Interviewer: The site on this PaaI family thioesterase from Phyllobacteriaceae mixes greasy side chains with acidic ones and exposed loop backbone. A binder has to bury the first without leaving the polar groups cut off from both water and partners.

The target is: MSADQSRLDAMKTFLAEAFAPWVKALNIEPVDVSEAGAVFRIPAGDNLARTGGIVCGQALSAIADTVGVLTLIGINDDGRIMTTVDMTTHFMRPVSTGDIEATVTILSNGRRMATARIDIRQVGSPKVCAGATCAYAYMG

The starting minibinder, 67 residues long, is: SRAALERELAFSRKLLRSLDRIVGAAAARGEPPEAVDRDYPSLIDFVGFYVRVKRRIRELEAELAAM

Folding the sequences together gives this model.
Amino acid sequence: MSADQSRLDAMKTFLAEAFAPWVKALNIEPVDVSEAGAVFRIPAGDNLARTGGIVCGQALSAIADTVGVLTLIGINDDGRIMTTVDMTTHFMRPVSTGDIEATVTILSNGRRMATARIDIRQVGSPKVCAGATCAYAYMG
Amino acid sequence: SRAALERELAFSRKLLRSLDRIVGAAAARGEPPEAVDRDYPSLIDFVGFYVRVKRRIRELEAELAAM
Repeated sequence: MSADQSRLDAMKTFLAEAFAPWVKALNIEPVDVSEAGAVFRIPAGDNLARTGGIVCGQALSAIADTVGVLTLIGINDDGRIMTTVDMTTHFMRPVSTGDIEATVTILSNGRRMATARIDIRQVGSPKVCAGATCAYAYMG
Repeated sequence: SRAALERELAFSRKLLRSLDRIVGAAAARGEPPEAVDRDYPSLIDFVGFYVRVKRRIRELEAELAAM
């Protein structure tokens, strides 16, 4: 439990300190972390939605990128920071406002590069509504 | 709690070491810390982050000293 708590604390510290206010306004909440990945809850409100209560693709892309970074920060717990090299996002089903969940799976994590898969769904549903694959390069 | 503050301080110091290395590389090129934001256009507010981490470390050190 101490290692998982340390990882969660690292994610929370990084989230509080590293991002511009609009990224913090995504309201990303770290829920769980392990060596293989992490889970995040996003209580998505109207600030992330277009007309009709549908979370916009820009917000989903920003969530995906951000949770990928946070996951690496937490798993590594060593203070290394990274920059996004590329990402591919898939918008497969509409995402409604309300509680959504992002699940991050680390596909690879080397000395210089890491790759993550992110799946986004409504809390309580097994259906993935949006997904992303992100590649990151460690800085310095 | 003291333990929680100590964990945050330890991690923040790891962050600072990484940030110092990045600033040092920029300085070696004759560039200020602001050049990092230009050179890494992805979403990190680097200058703000660097300032905030330094400030947070000072705050944590003071809090722990007062306990």

How do they meet?

Designer: The binder's first helix lies across target Thr13, Phe14 and the loop from Asp77 to Ile81. Its second helix and the following loop approach target Thr83, and its third helix meets target Glu17 and Ala18. Every structure and binding outcome here is a computed prediction, with no measurement behind it. Each trial is compared with the parent sequence, the best design up to that point.

Interviewer: What does Asp45→Arg do in the binder's loop?

Designer: It gives a predicted gain and enters the parent sequence. The aspartate has no lasting contact, whereas the arginine rests against target Ala20 and forms a backbone-to-backbone hydrogen bond with target Ala18. Binder Ser42 gives up its hydrogen bonds to target Thr83 and Thr84, so the loop seems to settle differently.

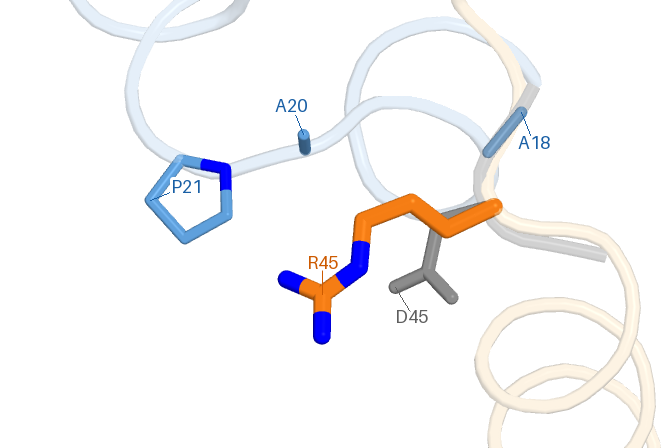
Asp45→Arg, with the old side chain gray, the new one orange, and target Ala18, Ala20 and Pro21 blue. These views use one predicted model apiece and draw its polar contacts as dashes; the text counts only contacts that most of the models share.

Interviewer: And Glu8→Lys/Ser18→His/Leu43→Asn/Phe49→Met?

Designer: Predicted affinity is lower. Binder Leu43 nestles among target Phe19, Trp22, Val23, Asp65 and Thr66, while asparagine offers only a hydrogen bond to Asp65. Histidine trades the serine's hydrogen bond to target Gly79 for one to Met139, methionine leaves target Glu17, and lysine stays peripheral. Lost hydrophobic burial is a plausible cause, though no change is isolated.

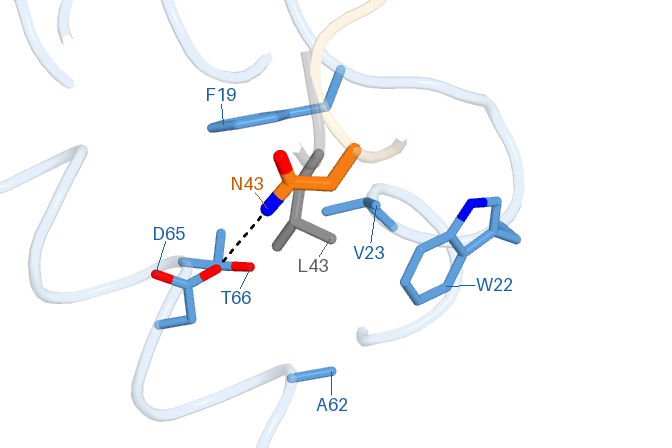
Leu43→Asn among target Phe19, Trp22, Val23 and Asp65.

Interviewer: How about Val23→Phe/Pro41→Gly/Leu43→Ser/Met67→Gln?

Designer: This set outperforms in silico, and all four changes carry forward. Binder Ser43 touches target Phe19 and pairs its backbone with that of Ala20, but loses the leucine's other contacts. Glycine drops the proline's backbone bond to target Thr83, and binder positions 23 and 67 have no steady contact before or after. The contacts do not readily explain the gain.

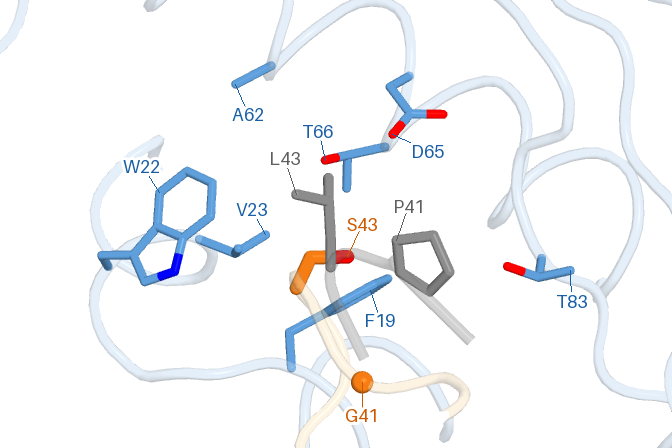
Leu43→Ser/Pro41→Gly with target Phe19, Trp22, Asp65 and Thr83.

Interviewer: What comes of Ile44→Val in the same loop?

Designer: Predicted binding is about level, so isoleucine stays. Both residues reach target Phe14, Ala18 and Phe19, suggesting that this hydrophobic patch can spare one carbon.

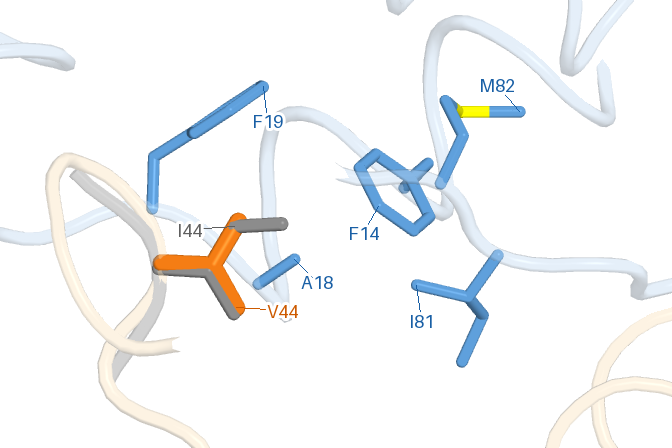
Ile44→Val beside target Phe14, Ala18 and Phe19.

Interviewer: And Glu8→Ala/Ile22→Tyr/Ile44→Leu/Arg45→Tyr?

Designer: A large predicted loss. Binder Tyr45 loses the arginine's hold on target Ala18 and Ala20. Binder Leu44 keeps the same neighbours, Tyr22 adds a hydrogen bond to the backbone of target Ile81, and position 8 still only grazes the target. Release of the loop may be responsible, but the four effects cannot be separated.

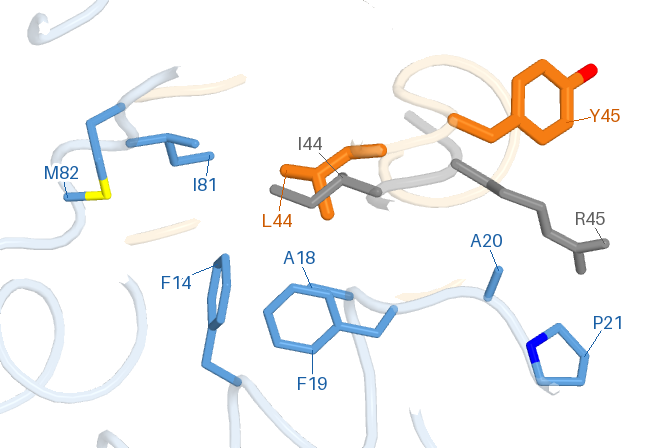
Ile44→Leu/Arg45→Tyr near target Phe14, Ala18, Phe19 and Ala20.

Interviewer: What about Phe49→Ile, in the third helix?

Designer: It is predicted to diminish binding. Isoleucine still meets target Phe14, Glu17 and Ala18, but the binder's first helix sheds some packing against target Asp77, Gly79 and Ile81. Isoleucine branches at its beta carbon, close to the backbone, which may sit awkwardly in this helix.

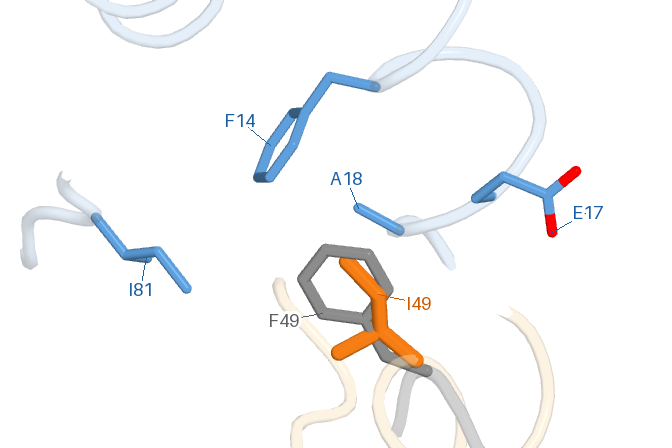
Phe49→Ile facing target Phe14, Glu17 and Ala18.

Interviewer: How does Leu5→Lys/Tyr40→His/Gly41→Pro/Phe49→Met fare?

Designer: It underperforms badly in silico. Target Met139 loses contact with binder positions 40 and 22, the new methionine misses target Glu17, and binder Ser43 loses its backbone bond to target Ala20. Neither the lysine nor the proline engages the target. Uncovering Met139 could be part of the cost.

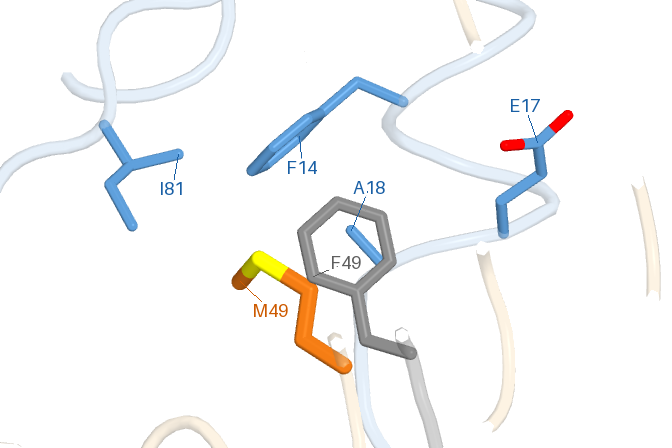
Phe49→Met with target Phe14, Glu17 and Ala18.

Interviewer: And Leu19→Phe, in the binder's first helix?

Designer: Predicted affinity is much lower. Either side chain leans on target Ile81, but with the ring present, binder Arg45 loses its backbone bond to target Ala18 and binder Arg52 no longer rests against target Glu17. The added bulk may shift how the whole binder sits.

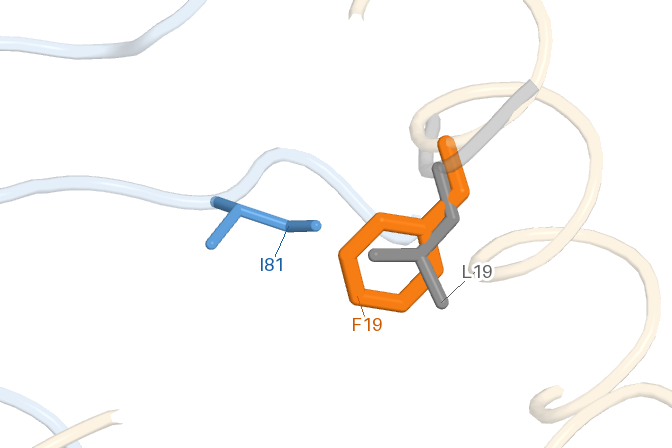
Leu19→Phe next to target Ile81.

Interviewer: What happens with Arg7→Tyr/Leu15→Pro/Arg45→Tyr/Arg56→Leu?

Designer: The predicted loss is severe, and the binder cannot be placed reliably, so there are no new contacts to read. In the parent sequence, Arg7 forms a salt bridge with target Asp9, and Leu15 covers target Phe14 and Gly79. Proline lacks the amide hydrogen a helix needs, making it a likely culprit, though an unproven one.

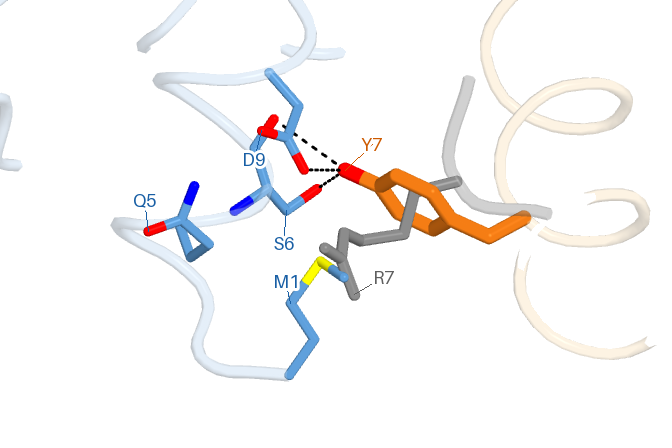
Arg7→Tyr with target Met1, Gln5, Ser6 and Asp9.

Interviewer: Back in the loop, what does Ser43→Asp do?

Designer: It makes little difference in silico, and serine stays. Aspartate keeps the contact with target Phe19 and the backbone bond to Ala20. It also brings a negative charge near target Asp65, with no evident net cost.

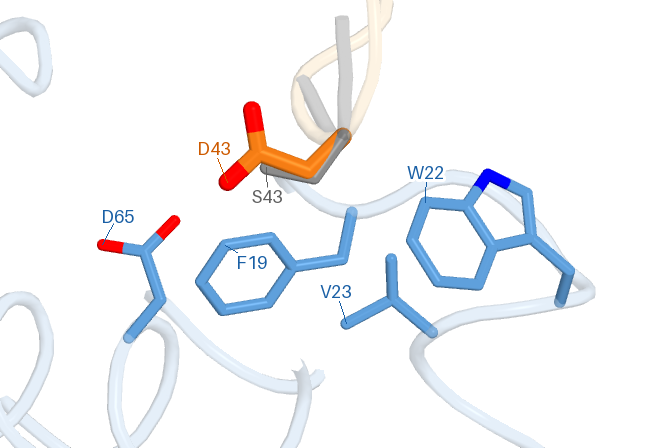
Ser43→Asp near target Phe19, Trp22, Val23 and Asp65.

Interviewer: And Ser43→Leu?

Designer: That is predicted to boost binding, and leucine returns to the parent sequence. It retains the backbone bond to target Ala20 while reaching beyond Phe19 to Trp22, Val23 and Asp65, and binder Arg52 gains a salt bridge with target Glu17. Filling this largely hydrophobic pocket probably helps, which suggests that the earlier gain involving serine came from the accompanying changes.

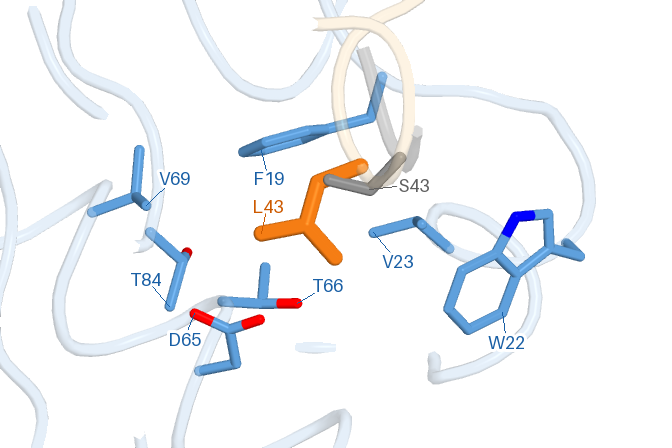
Ser43→Leu among target Phe19, Trp22, Val23 and Asp65.

Interviewer: What about Phe46→Leu, in the third helix?

Designer: Predicted affinity falls sharply. Phenylalanine spans target Ile81 and Met139, whereas leucine reaches only Met139. Binder Phe49 picks up a contact with Ile81, apparently without compensating. The breadth of the ring seems to matter here.

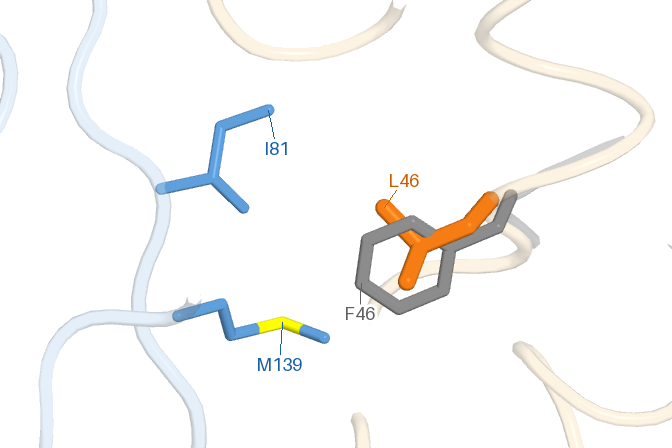
Phe46→Leu beside target Ile81 and Met139.

Interviewer: And Phe49→Val?

Designer: It underperforms in silico. Valine keeps target Glu17 and Ala18 but misses Phe14, and the binder's first helix loses the same contacts as it does with isoleucine here. Both are beta-branched, which strengthens the suspicion about that shape.

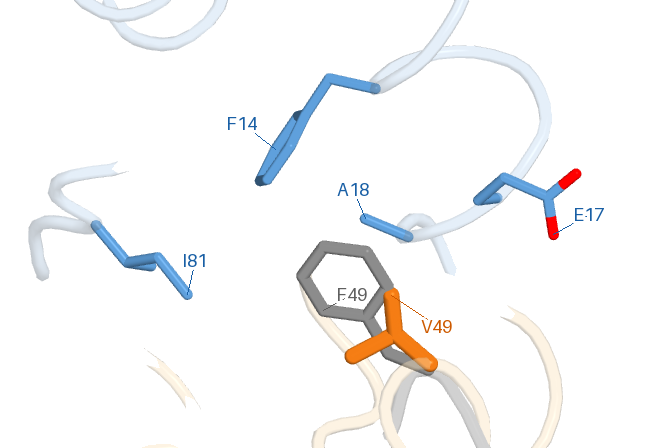
Phe49→Val with target Phe14, Glu17 and Ala18.

Interviewer: How does Leu43→His compare?

Designer: It brings a predicted loss. Histidine keeps target Phe19, Trp22 and Val23 and the backbone bond to Ala20, exchanging Asp65 for Thr66. With such similar contacts, I infer that a flat, polar ring suits the pocket less well than leucine.

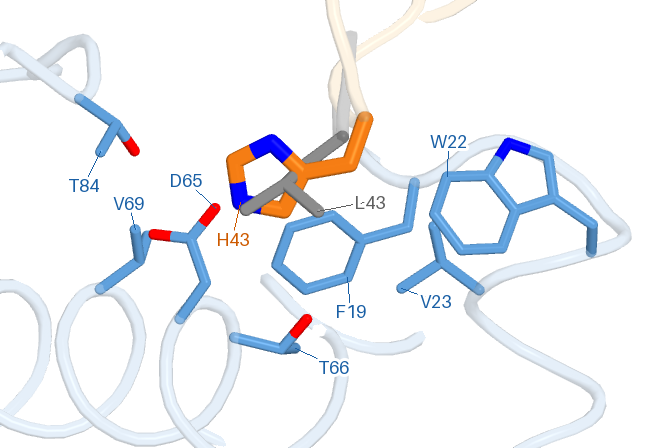
Leu43→His among target Phe19, Trp22, Val23 and Thr66.

Interviewer: What of Glu8→Gln/Ser12→Glu/Arg45→Phe/Phe46→Tyr?

Designer: Together they are predicted to diminish binding. Binder positions 45 and 46 keep their contacts, so the backbone bond to target Ala18 does not require arginine, and position 8 remains marginal. However, binder Glu12 lands near the like-charged target Glu17, and the salt bridges from binder Arg7 and Arg52 disappear. Poorer charge matching may contribute.

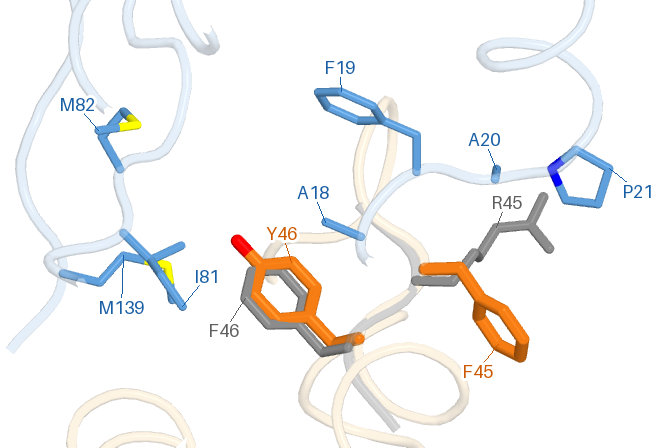
Arg45→Phe/Phe46→Tyr with target Ala18, Ala20, Ile81 and Met139.

Interviewer: And Phe49→Leu?

Designer: Predicted affinity is essentially unchanged, and the parent sequence keeps phenylalanine. Like valine, leucine touches target Glu17 and Ala18 and misses Phe14, so losing that contact is unlikely to explain valine's result. Leucine branches farther from the backbone and fits helices well.

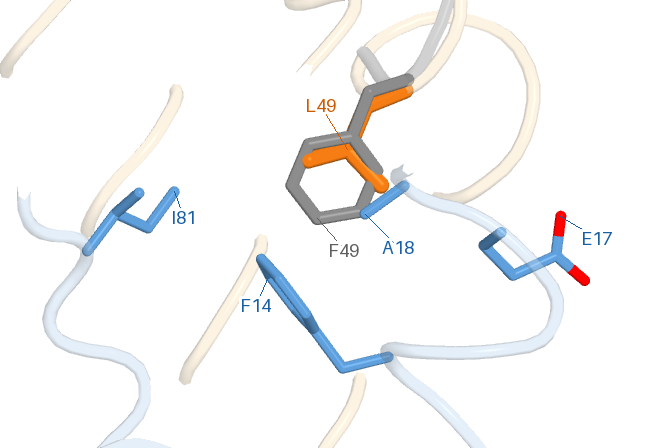
Phe49→Leu near target Phe14, Glu17 and Ala18.

Interviewer: What does Leu15→Pro/Ile22→Lys/Tyr40→Arg/Arg52→Lys give?

Designer: A steep predicted loss, with no trustworthy arrangement of the complex. Proline again interrupts the first helix, charged residues replace binder side chains that covered target Met139, and lysine replaces the arginine that held target Glu17. Any of these could contribute.

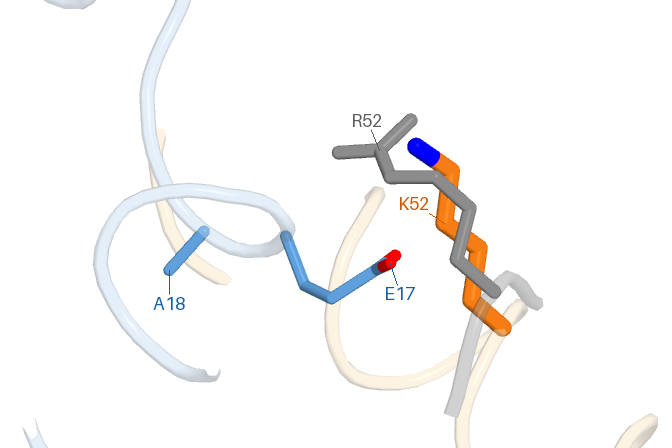
Arg52→Lys with target Glu17 and Ala18.

Interviewer: And Leu15→Tyr?

Designer: Predicted affinity is lower. Tyrosine keeps target Phe14 and Gly79 and adds Ile73 and Ile81, but binder Phe11 loses target Ile73 and Asp77, and binder Arg7 loses its salt bridge. The larger side chain seems to gain its contacts by displacing a neighbour.

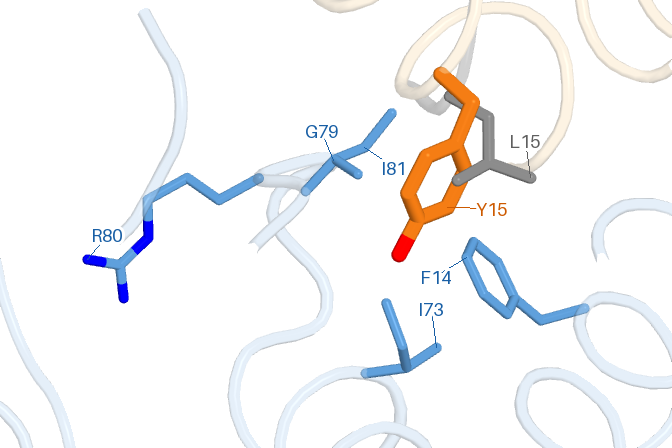
Leu15→Tyr among target Phe14, Ile73, Gly79 and Ile81.

Interviewer: What about Phe49→Ala?

Designer: It roughly ties in silico and is not carried forward. Alanine touches only target Ala18, and binder Arg52 loses its salt bridge to target Glu17. The ring thus appears dispensable. With alanine and leucine tolerated, and valine and isoleucine not, helix compatibility is a better explanation than size.

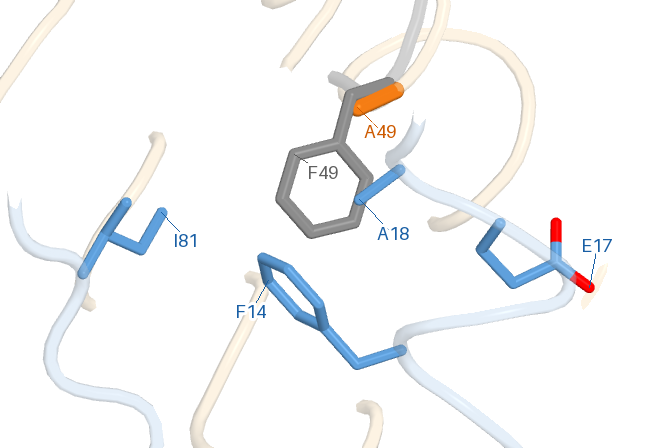
Phe49→Ala with target Phe14, Glu17 and Ala18.

Interviewer: Which design comes out best overall?

Designer: The one carrying Val23→Phe/Pro41→Gly/Asp45→Arg/Met67→Gln, with its original Leu43 restored. It shows a large predicted gain over the start, and its interface is modelled with confidence.

Its sequence is: SRAALERELAFSRKLLRSLDRIFGAAAARGEPPEAVDRDYGSLIRFVGFYVRVKRRIRELEAELAAQ

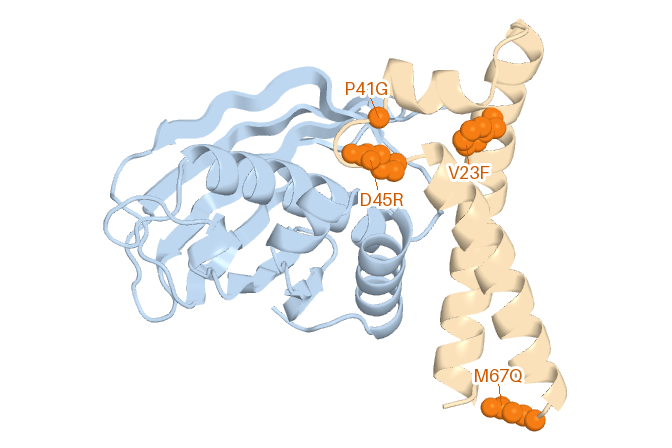
The final complex, with the target pale blue, the binder pale orange, and the side chains of Val23→Phe/Pro41→Gly/Asp45→Arg/Met67→Gln as orange spheres.

Interviewer: So what does this target want from a binder?

Designer: The predictions favor a binder loop that pairs its backbone with target Ala18 and Ala20. Within it, they prefer arginine to aspartate at 45, accept isoleucine or valine at 44, and favor leucine at 43, against target Phe19, Trp22 and Val23. They also favor binder Phe46 across target Ile81 and Met139, a patch it shares with binder Leu19, Ile22 and Tyr40. Binder Phe11 and Leu15 extend the hydrophobic face, while Arg7 and Arg52 meet target Asp9 and Glu17, although neither arginine is tested alone.

On the binder, the predictions argue against tyrosine at 15, phenylalanine at 19, leucine at 46, polar residues at 43 and beta-branching at the otherwise permissive 49. Proline in the first helix and an acid near target Glu17 also look unfavorable, on the weaker evidence of combined changes.